Interviewer: The target is a carrier domain-containing protein from Bacteroidota, possibly just one domain of it.

The target sequence is: MCEKIILQRISDLSDTIVSDIKIDYSFEDDLKFDNLDLAELFMDLEAKLKITMDYNMLYEIKTVGDLILYIKKIN

The starting minibinder, 92 residues long, is: SRFRRMLERLERRARSLPRIDDRLRYYLDIFREDLSLIESGKLSPEEEREIESKMEILFDALMEYIERLLRKSGGGGEEEEEEEEERRRRRR

How does it sit?

Designer: Every structure and binding effect here is computed, not measured. The binder's second and third helices cover a mostly helical patch with greasy residues, including target L36, M43 and Y55, beside the acidic D34, D37 and E40. From helix 2, binder R23 pairs with target D34 and D37, while Y27 and I30 lie against target M43. From helix 3, binder K54 and I57 meet target Y55; A61, L62 and Y65 gather around target L36; and R68 pairs with target D34. Helix 4 adds peripheral contacts.

Interviewer: Classify the effect of E50F on binding: increased, decreased or unchanged?

Designer: Essentially unchanged, in the prediction. Binder E50, in helix 3, rests against target T52. The phenylalanine ring also reaches target M53 and D54, but binder S53 loses its hydrogen bond to target N56. The gain and loss may cancel. The starting design remains the baseline, the best design so far.

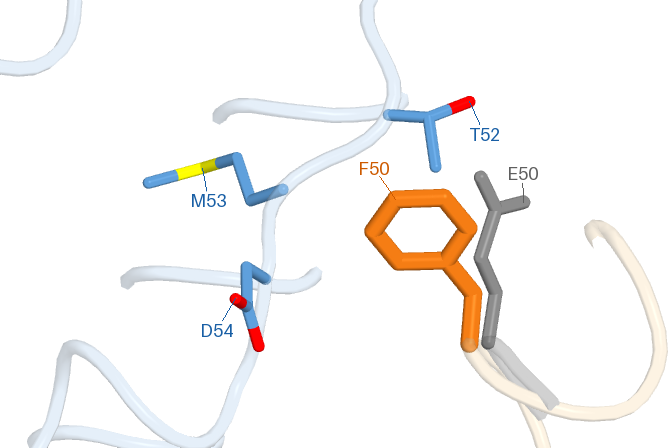
E50F beside target T52, M53 and D54, with the old side chain gray, the new one orange and target residues blue. These views use one predicted model apiece and draw its polar contacts as dashes; the text goes by what most predictions agree on, which may be fewer bonds.

Interviewer: What do Y27M and A61G together do to the interaction?

Designer: Nothing notable; it is predicted to hold. Methionine keeps the tyrosine's packing against target L36, E40 and M43, but lacks the hydroxyl that bonds to E40. Glycine gives up alanine's contact with target N35 and only grazes L36. The pose shifts: binder R23 trades target D34 for E40, while binder E50 and E64 lose their contacts. That rearrangement may compensate, but neither change is kept.

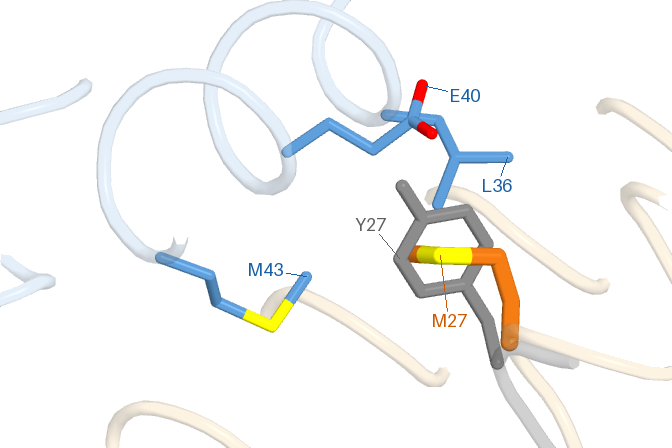
Y27M with target L36, E40 and M43.

Interviewer: True or false: R90H makes it a weaker binder.

Designer: False; predicted binding barely shifts. Binder R90, in helix 4, hydrogen-bonds to the backbone of target L31 and leans on K32. The shorter histidine finds no lasting partner, and binder E50 leaves target T52. Those contacts seem to contribute little. The baseline stands.

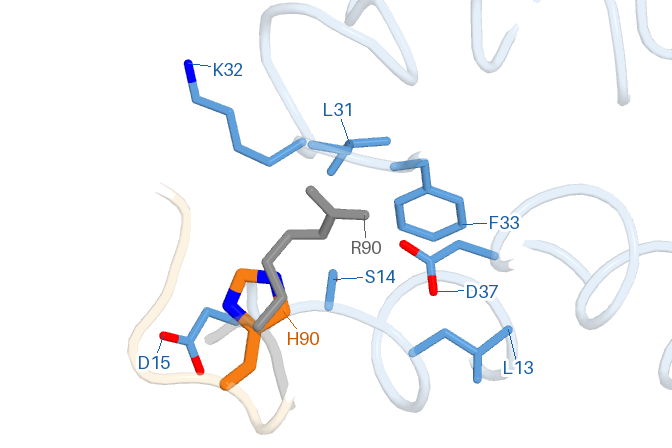
R90H with target L13, S14, D15, L31, K32, F33 and D37.

Interviewer: Would you expect E64Q with R87Q to destabilise the complex?

Designer: Yes, it is likely destabilised. Position 64, in helix 3, hydrogen-bonds to target N35 as either glutamate or glutamine. Binder R87, in helix 4, loses a faint contact with target K32, and E50 again leaves target T52. This design alone cannot tell us which change is responsible, and both are dropped.

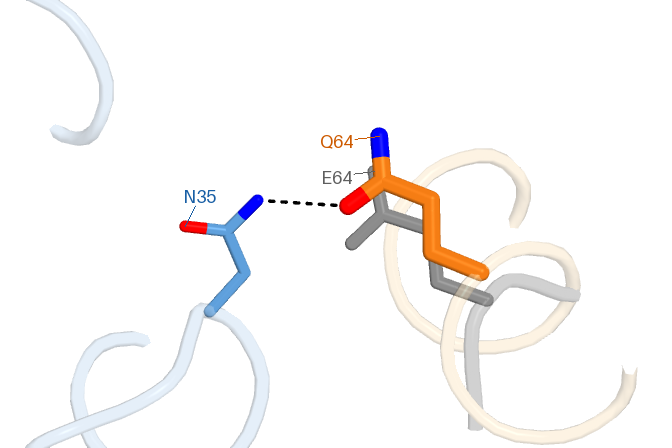
E64Q next to target N35.

Interviewer: How would you classify binding with E64Q alone?

Designer: Predicted to decrease, so this change suffices for a loss without R87Q. The hydrogen bond to target N35 survives, so the contacts don't explain it. Perhaps the charged carboxylate is a better acceptor than the neutral amide. The baseline keeps E64.

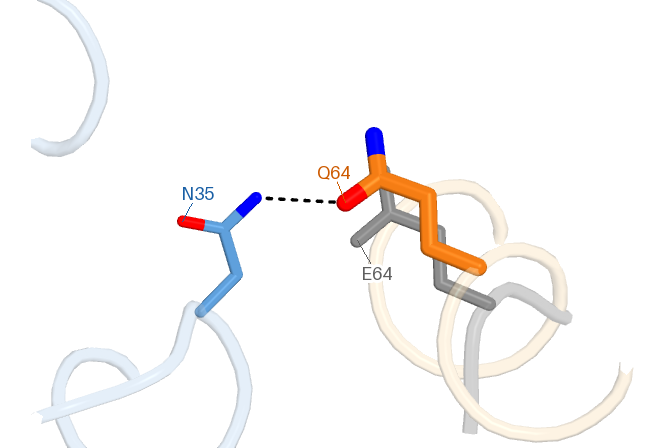
E64Q as a single change, with target N35.

Interviewer: Say what R68L does to the interaction.

Designer: It loosens the modelled interaction. Binder R68, in helix 3, forms a salt bridge with a loop residue, target D34. Leucine is shorter and uncharged, makes no stable contact, and the pose moves. The bridge probably helps hold this end of the helix in place, and R68 stays.

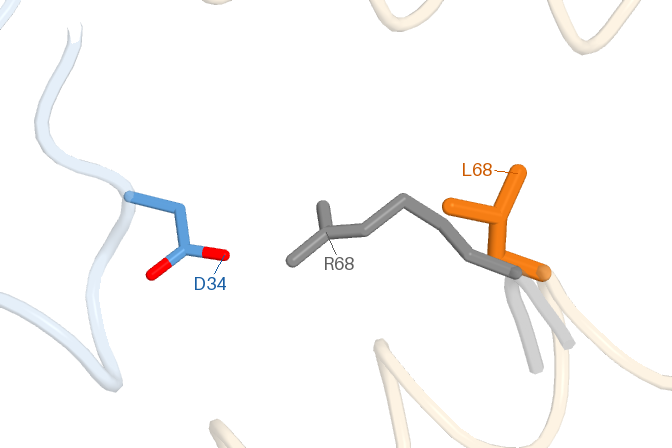
R68L near target D34.

Interviewer: True or false: D60F with Y65M weakens binding.

Designer: True, it is predicted to become much weaker. In the baseline, binder D60 skims target Y59 and binder Y65 lies against target L36. With both helix 3 positions changed, no reliable pose emerges, so there are no new contacts to read. A bulky ring at 60 might crowd the interface, or methionine might suit 65 poorly. Neither is carried forward.

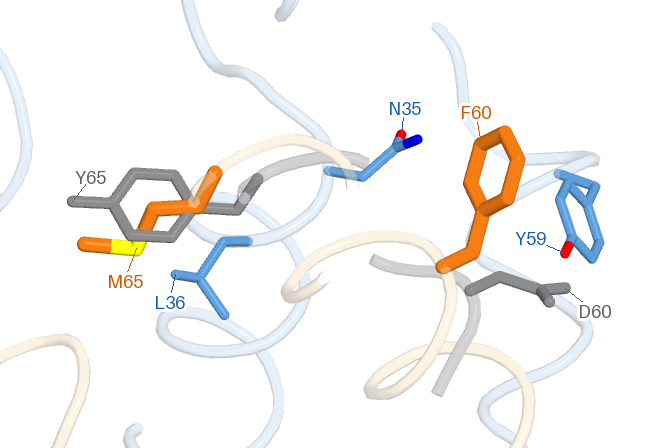
Y65M and D60F with target N35, L36 and Y59.

Interviewer: Would you expect R90V to destabilise the complex?

Designer: No, stability likely stays the same. Valine cannot make arginine's hydrogen bond to the backbone of target L31, and it loses K32 too. Two quite different replacements now give up these contacts at no clear cost, suggesting that binder position 90 carries little of the interface. The baseline is unchanged.

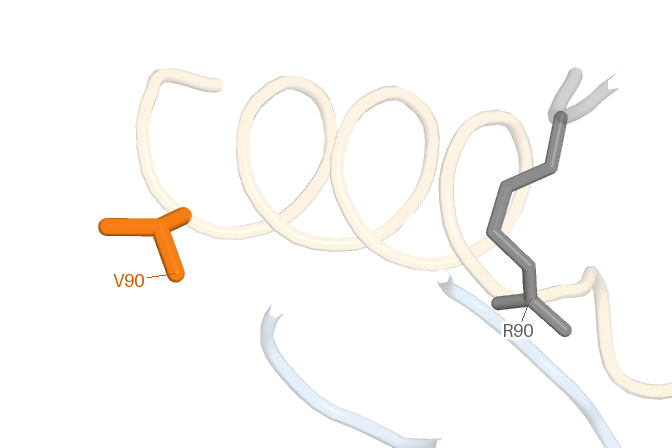
R90V, with the old binder laid onto the new pose and no target residue close enough to draw.

Interviewer: Classify the effect of K54Y with L62W.

Designer: Predicted binding is sharply decreased. Binder K54 lies along target M43 and Y55, and binder L62 sits against target L36. With the two aromatic replacements, the binder has no dependable placement. Large, rigid rings may not fit where helix 3 already meets the target, though either could be the cause. Both are discarded.

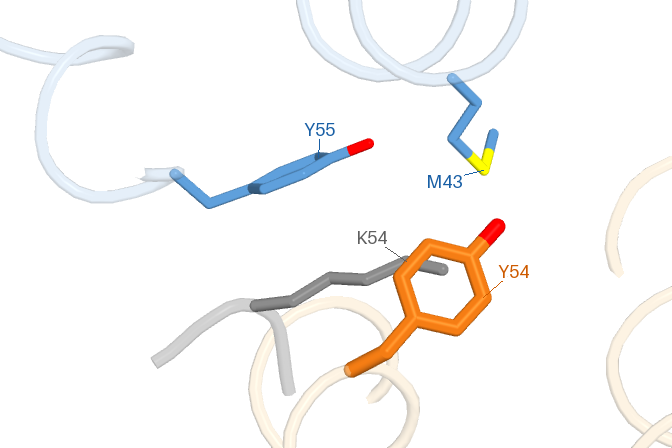
K54Y with target M43 and Y55.

Interviewer: What does R23Q do to the interaction?

Designer: It loosens it greatly, by the prediction. Binder R23 bridges to target D34 and D37 while touching L36. Glutamine is still polar, but shorter and neutral, and the resulting pose is too uncertain to interpret. It probably cannot engage this acidic patch well enough to replace those contacts. The baseline retains R23.

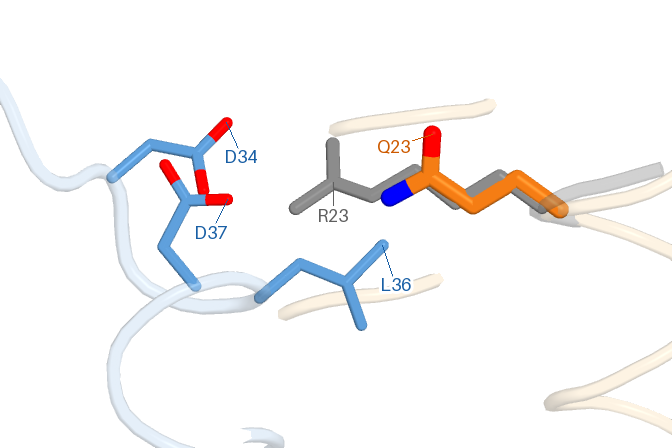
R23Q with target D34, L36 and D37.

Interviewer: True or false: Y65R makes it a weaker binder.

Designer: False, it is predicted to become stronger. Binder Y65 only packs against target L36. Arginine keeps that contact, as its hydrocarbon stem allows, and adds salt bridges to target D34 and D37. Binder R23 lets go of target D34 and L36 and now pairs with D37 and E40, while binder E50 slips off target T52. The likely benefit is fuller pairing of the acidic patch. This design becomes the baseline.

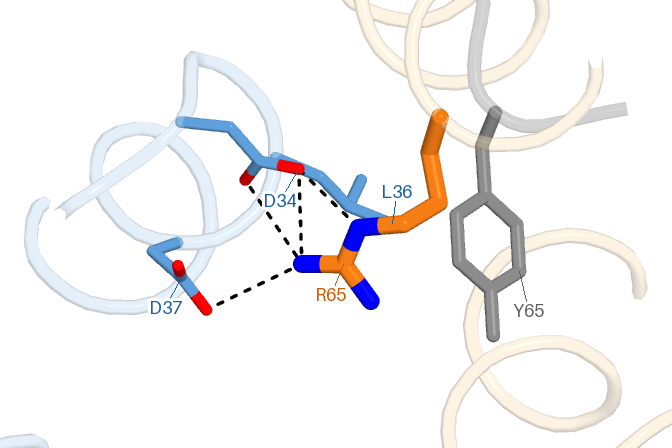
Y65R with target D34, L36 and D37.

Interviewer: Would you expect R87M to destabilise that complex?

Designer: No, its stability is likely about the same. In this baseline, binder R87 just brushes target D15, and methionine has no persistent contact. There seems to be little to lose at this part of helix 4. The change is not kept.

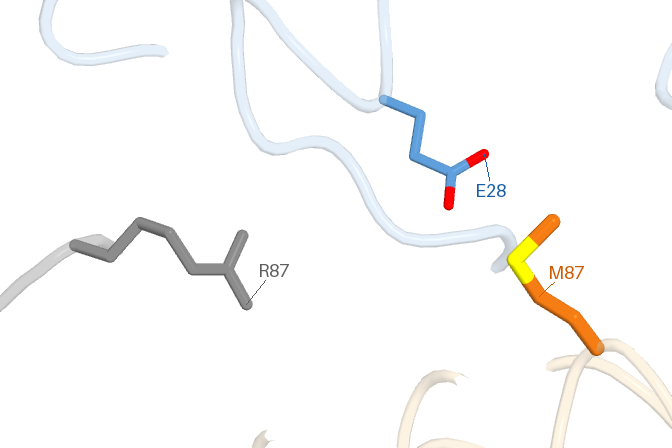
R87M with target E28, the old binder laid onto the new pose.

Interviewer: Is binding increased, decreased or unchanged by R23N with E64P?

Designer: Greatly decreased in the prediction, with no trustworthy pose. Asparagine is short and cannot reproduce the salt bridges from binder R23 to target D37 and E40. Proline removes the side chain that bonds to target N35, and it tends to disrupt helices. Both are plausible causes, and this design doesn't separate them. Neither goes forward.

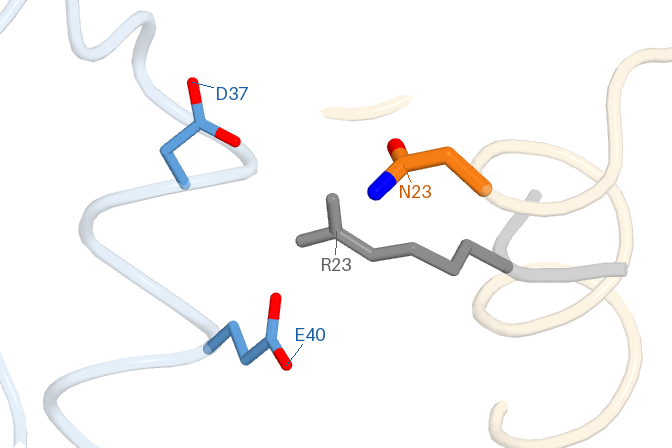
R23N with target D37 and E40.

Interviewer: Say what I57V does to the interaction.

Designer: It is predicted to tighten it. Binder I57, in helix 3, nestles against the target's Y55, L58 and Y59. Valine, one carbon smaller, touches the same three, so the contacts offer no explanation. It may simply fit a snug space more easily. I57V joins Y65R in the baseline.

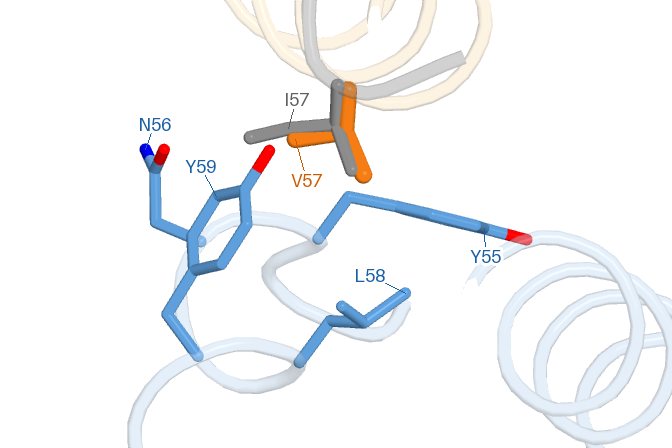
I57V with target Y55, N56, L58 and Y59.

Interviewer: True or false: L58A, at the binder's own position 58, weakens binding.

Designer: True, modelled binding becomes far weaker. This leucine only lightly touches target L36, A39 and M43. Alanine loses those contacts, and binder K54 also comes away from target M43. The cost is larger than such light contacts suggest, so the leucine may fill space between the proteins or support neighbouring side chains. It stays in the baseline.

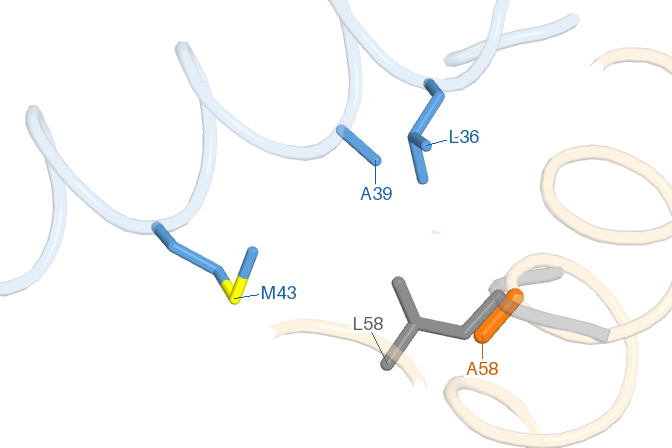
Binder L58A with target L36, A39 and M43.

Interviewer: Would you expect R23Y with E50Q to destabilise the complex?

Designer: No, the complex is likely stabilised. Binder R23 gives up its salt bridges to target D37 and E40, but tyrosine hydrogen-bonds to both and packs against L36 and E40. Position 50 hardly touches target T52 before or after. The new contacts point toward tyrosine, though neither change appears alone, and E50Q also removes a negative charge near an acidic target. Position 23 apparently needs no charge in this setting, perhaps because binder R65 already pairs with the patch. Both changes enter the baseline.

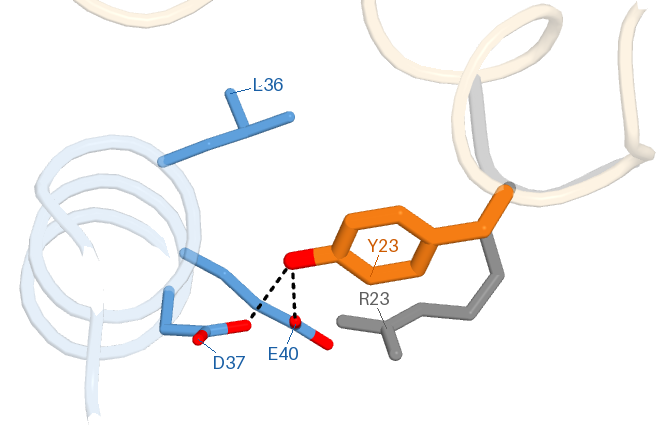
R23Y with target L36, D37 and E40.

Interviewer: Classify the effect of K54I on binding.

Designer: A large predicted decrease. Binder K54 spans target M43 and Y55, whereas isoleucine touches only Y55, and binder Y27 loses its hydrogen bond to target E40. Lysine's long, flexible chain seems to provide reach that a shorter, branched one cannot, however greasy. K54 is retained.

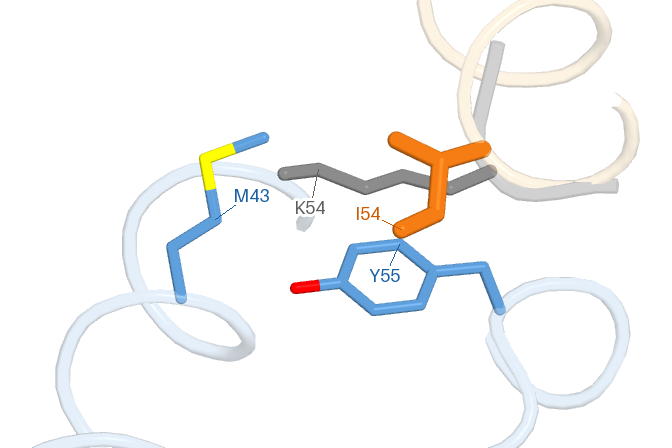
K54I with target M43 and Y55.

Interviewer: Which design is best overall?

Designer: The one carrying R23Y, E50Q, I57V and Y65R. It is predicted to bind far better than the start, with a confidently modelled interface.

Its sequence is: SRFRRMLERLERRARSLPRIDDYLRYYLDIFREDLSLIESGKLSPEEERQIESKMEVLFDALMERIERLLRKSGGGGEEEEEEEEERRRRRR

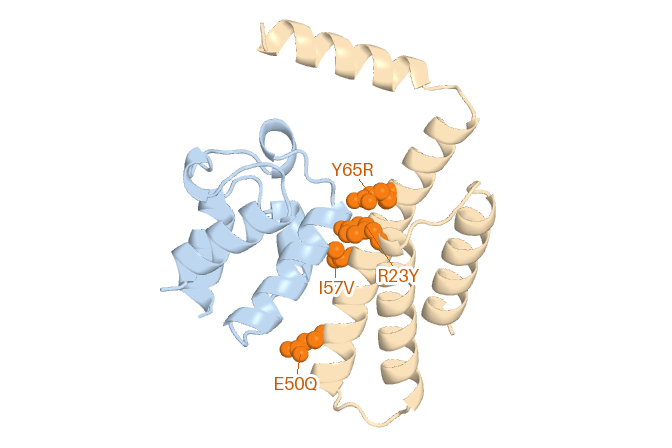
The whole final complex, target pale blue and binder pale orange, with side chains that differ from the start as orange spheres.

Interviewer: So what does this target want from a binder?

Designer: The predictions favor side chains that reach its acidic patch while covering the greasy surface alongside. That means arginines at binder 65 and 68 for target D34, with R65 also engaging D37 and L36. Alongside R65, they favor tyrosine at 23, bonding to target D37 and E40. Binder Y27, I30, A61 and L62 complete the packing around target L36 and M43.

Along helix 3, they favor a long lysine at 54, a compact valine at 57, leucine at 58, and glutamate at 64 facing target N35. Positions 50, 87 and 90 look tolerant.

They argue against short amides at 23, neutralising 64, and putting leucine at 68, isoleucine at 54 or alanine at 58. Proline at 64 and extra aromatic bulk at 54, 60 or 62 also look risky, though those appear only in paired changes.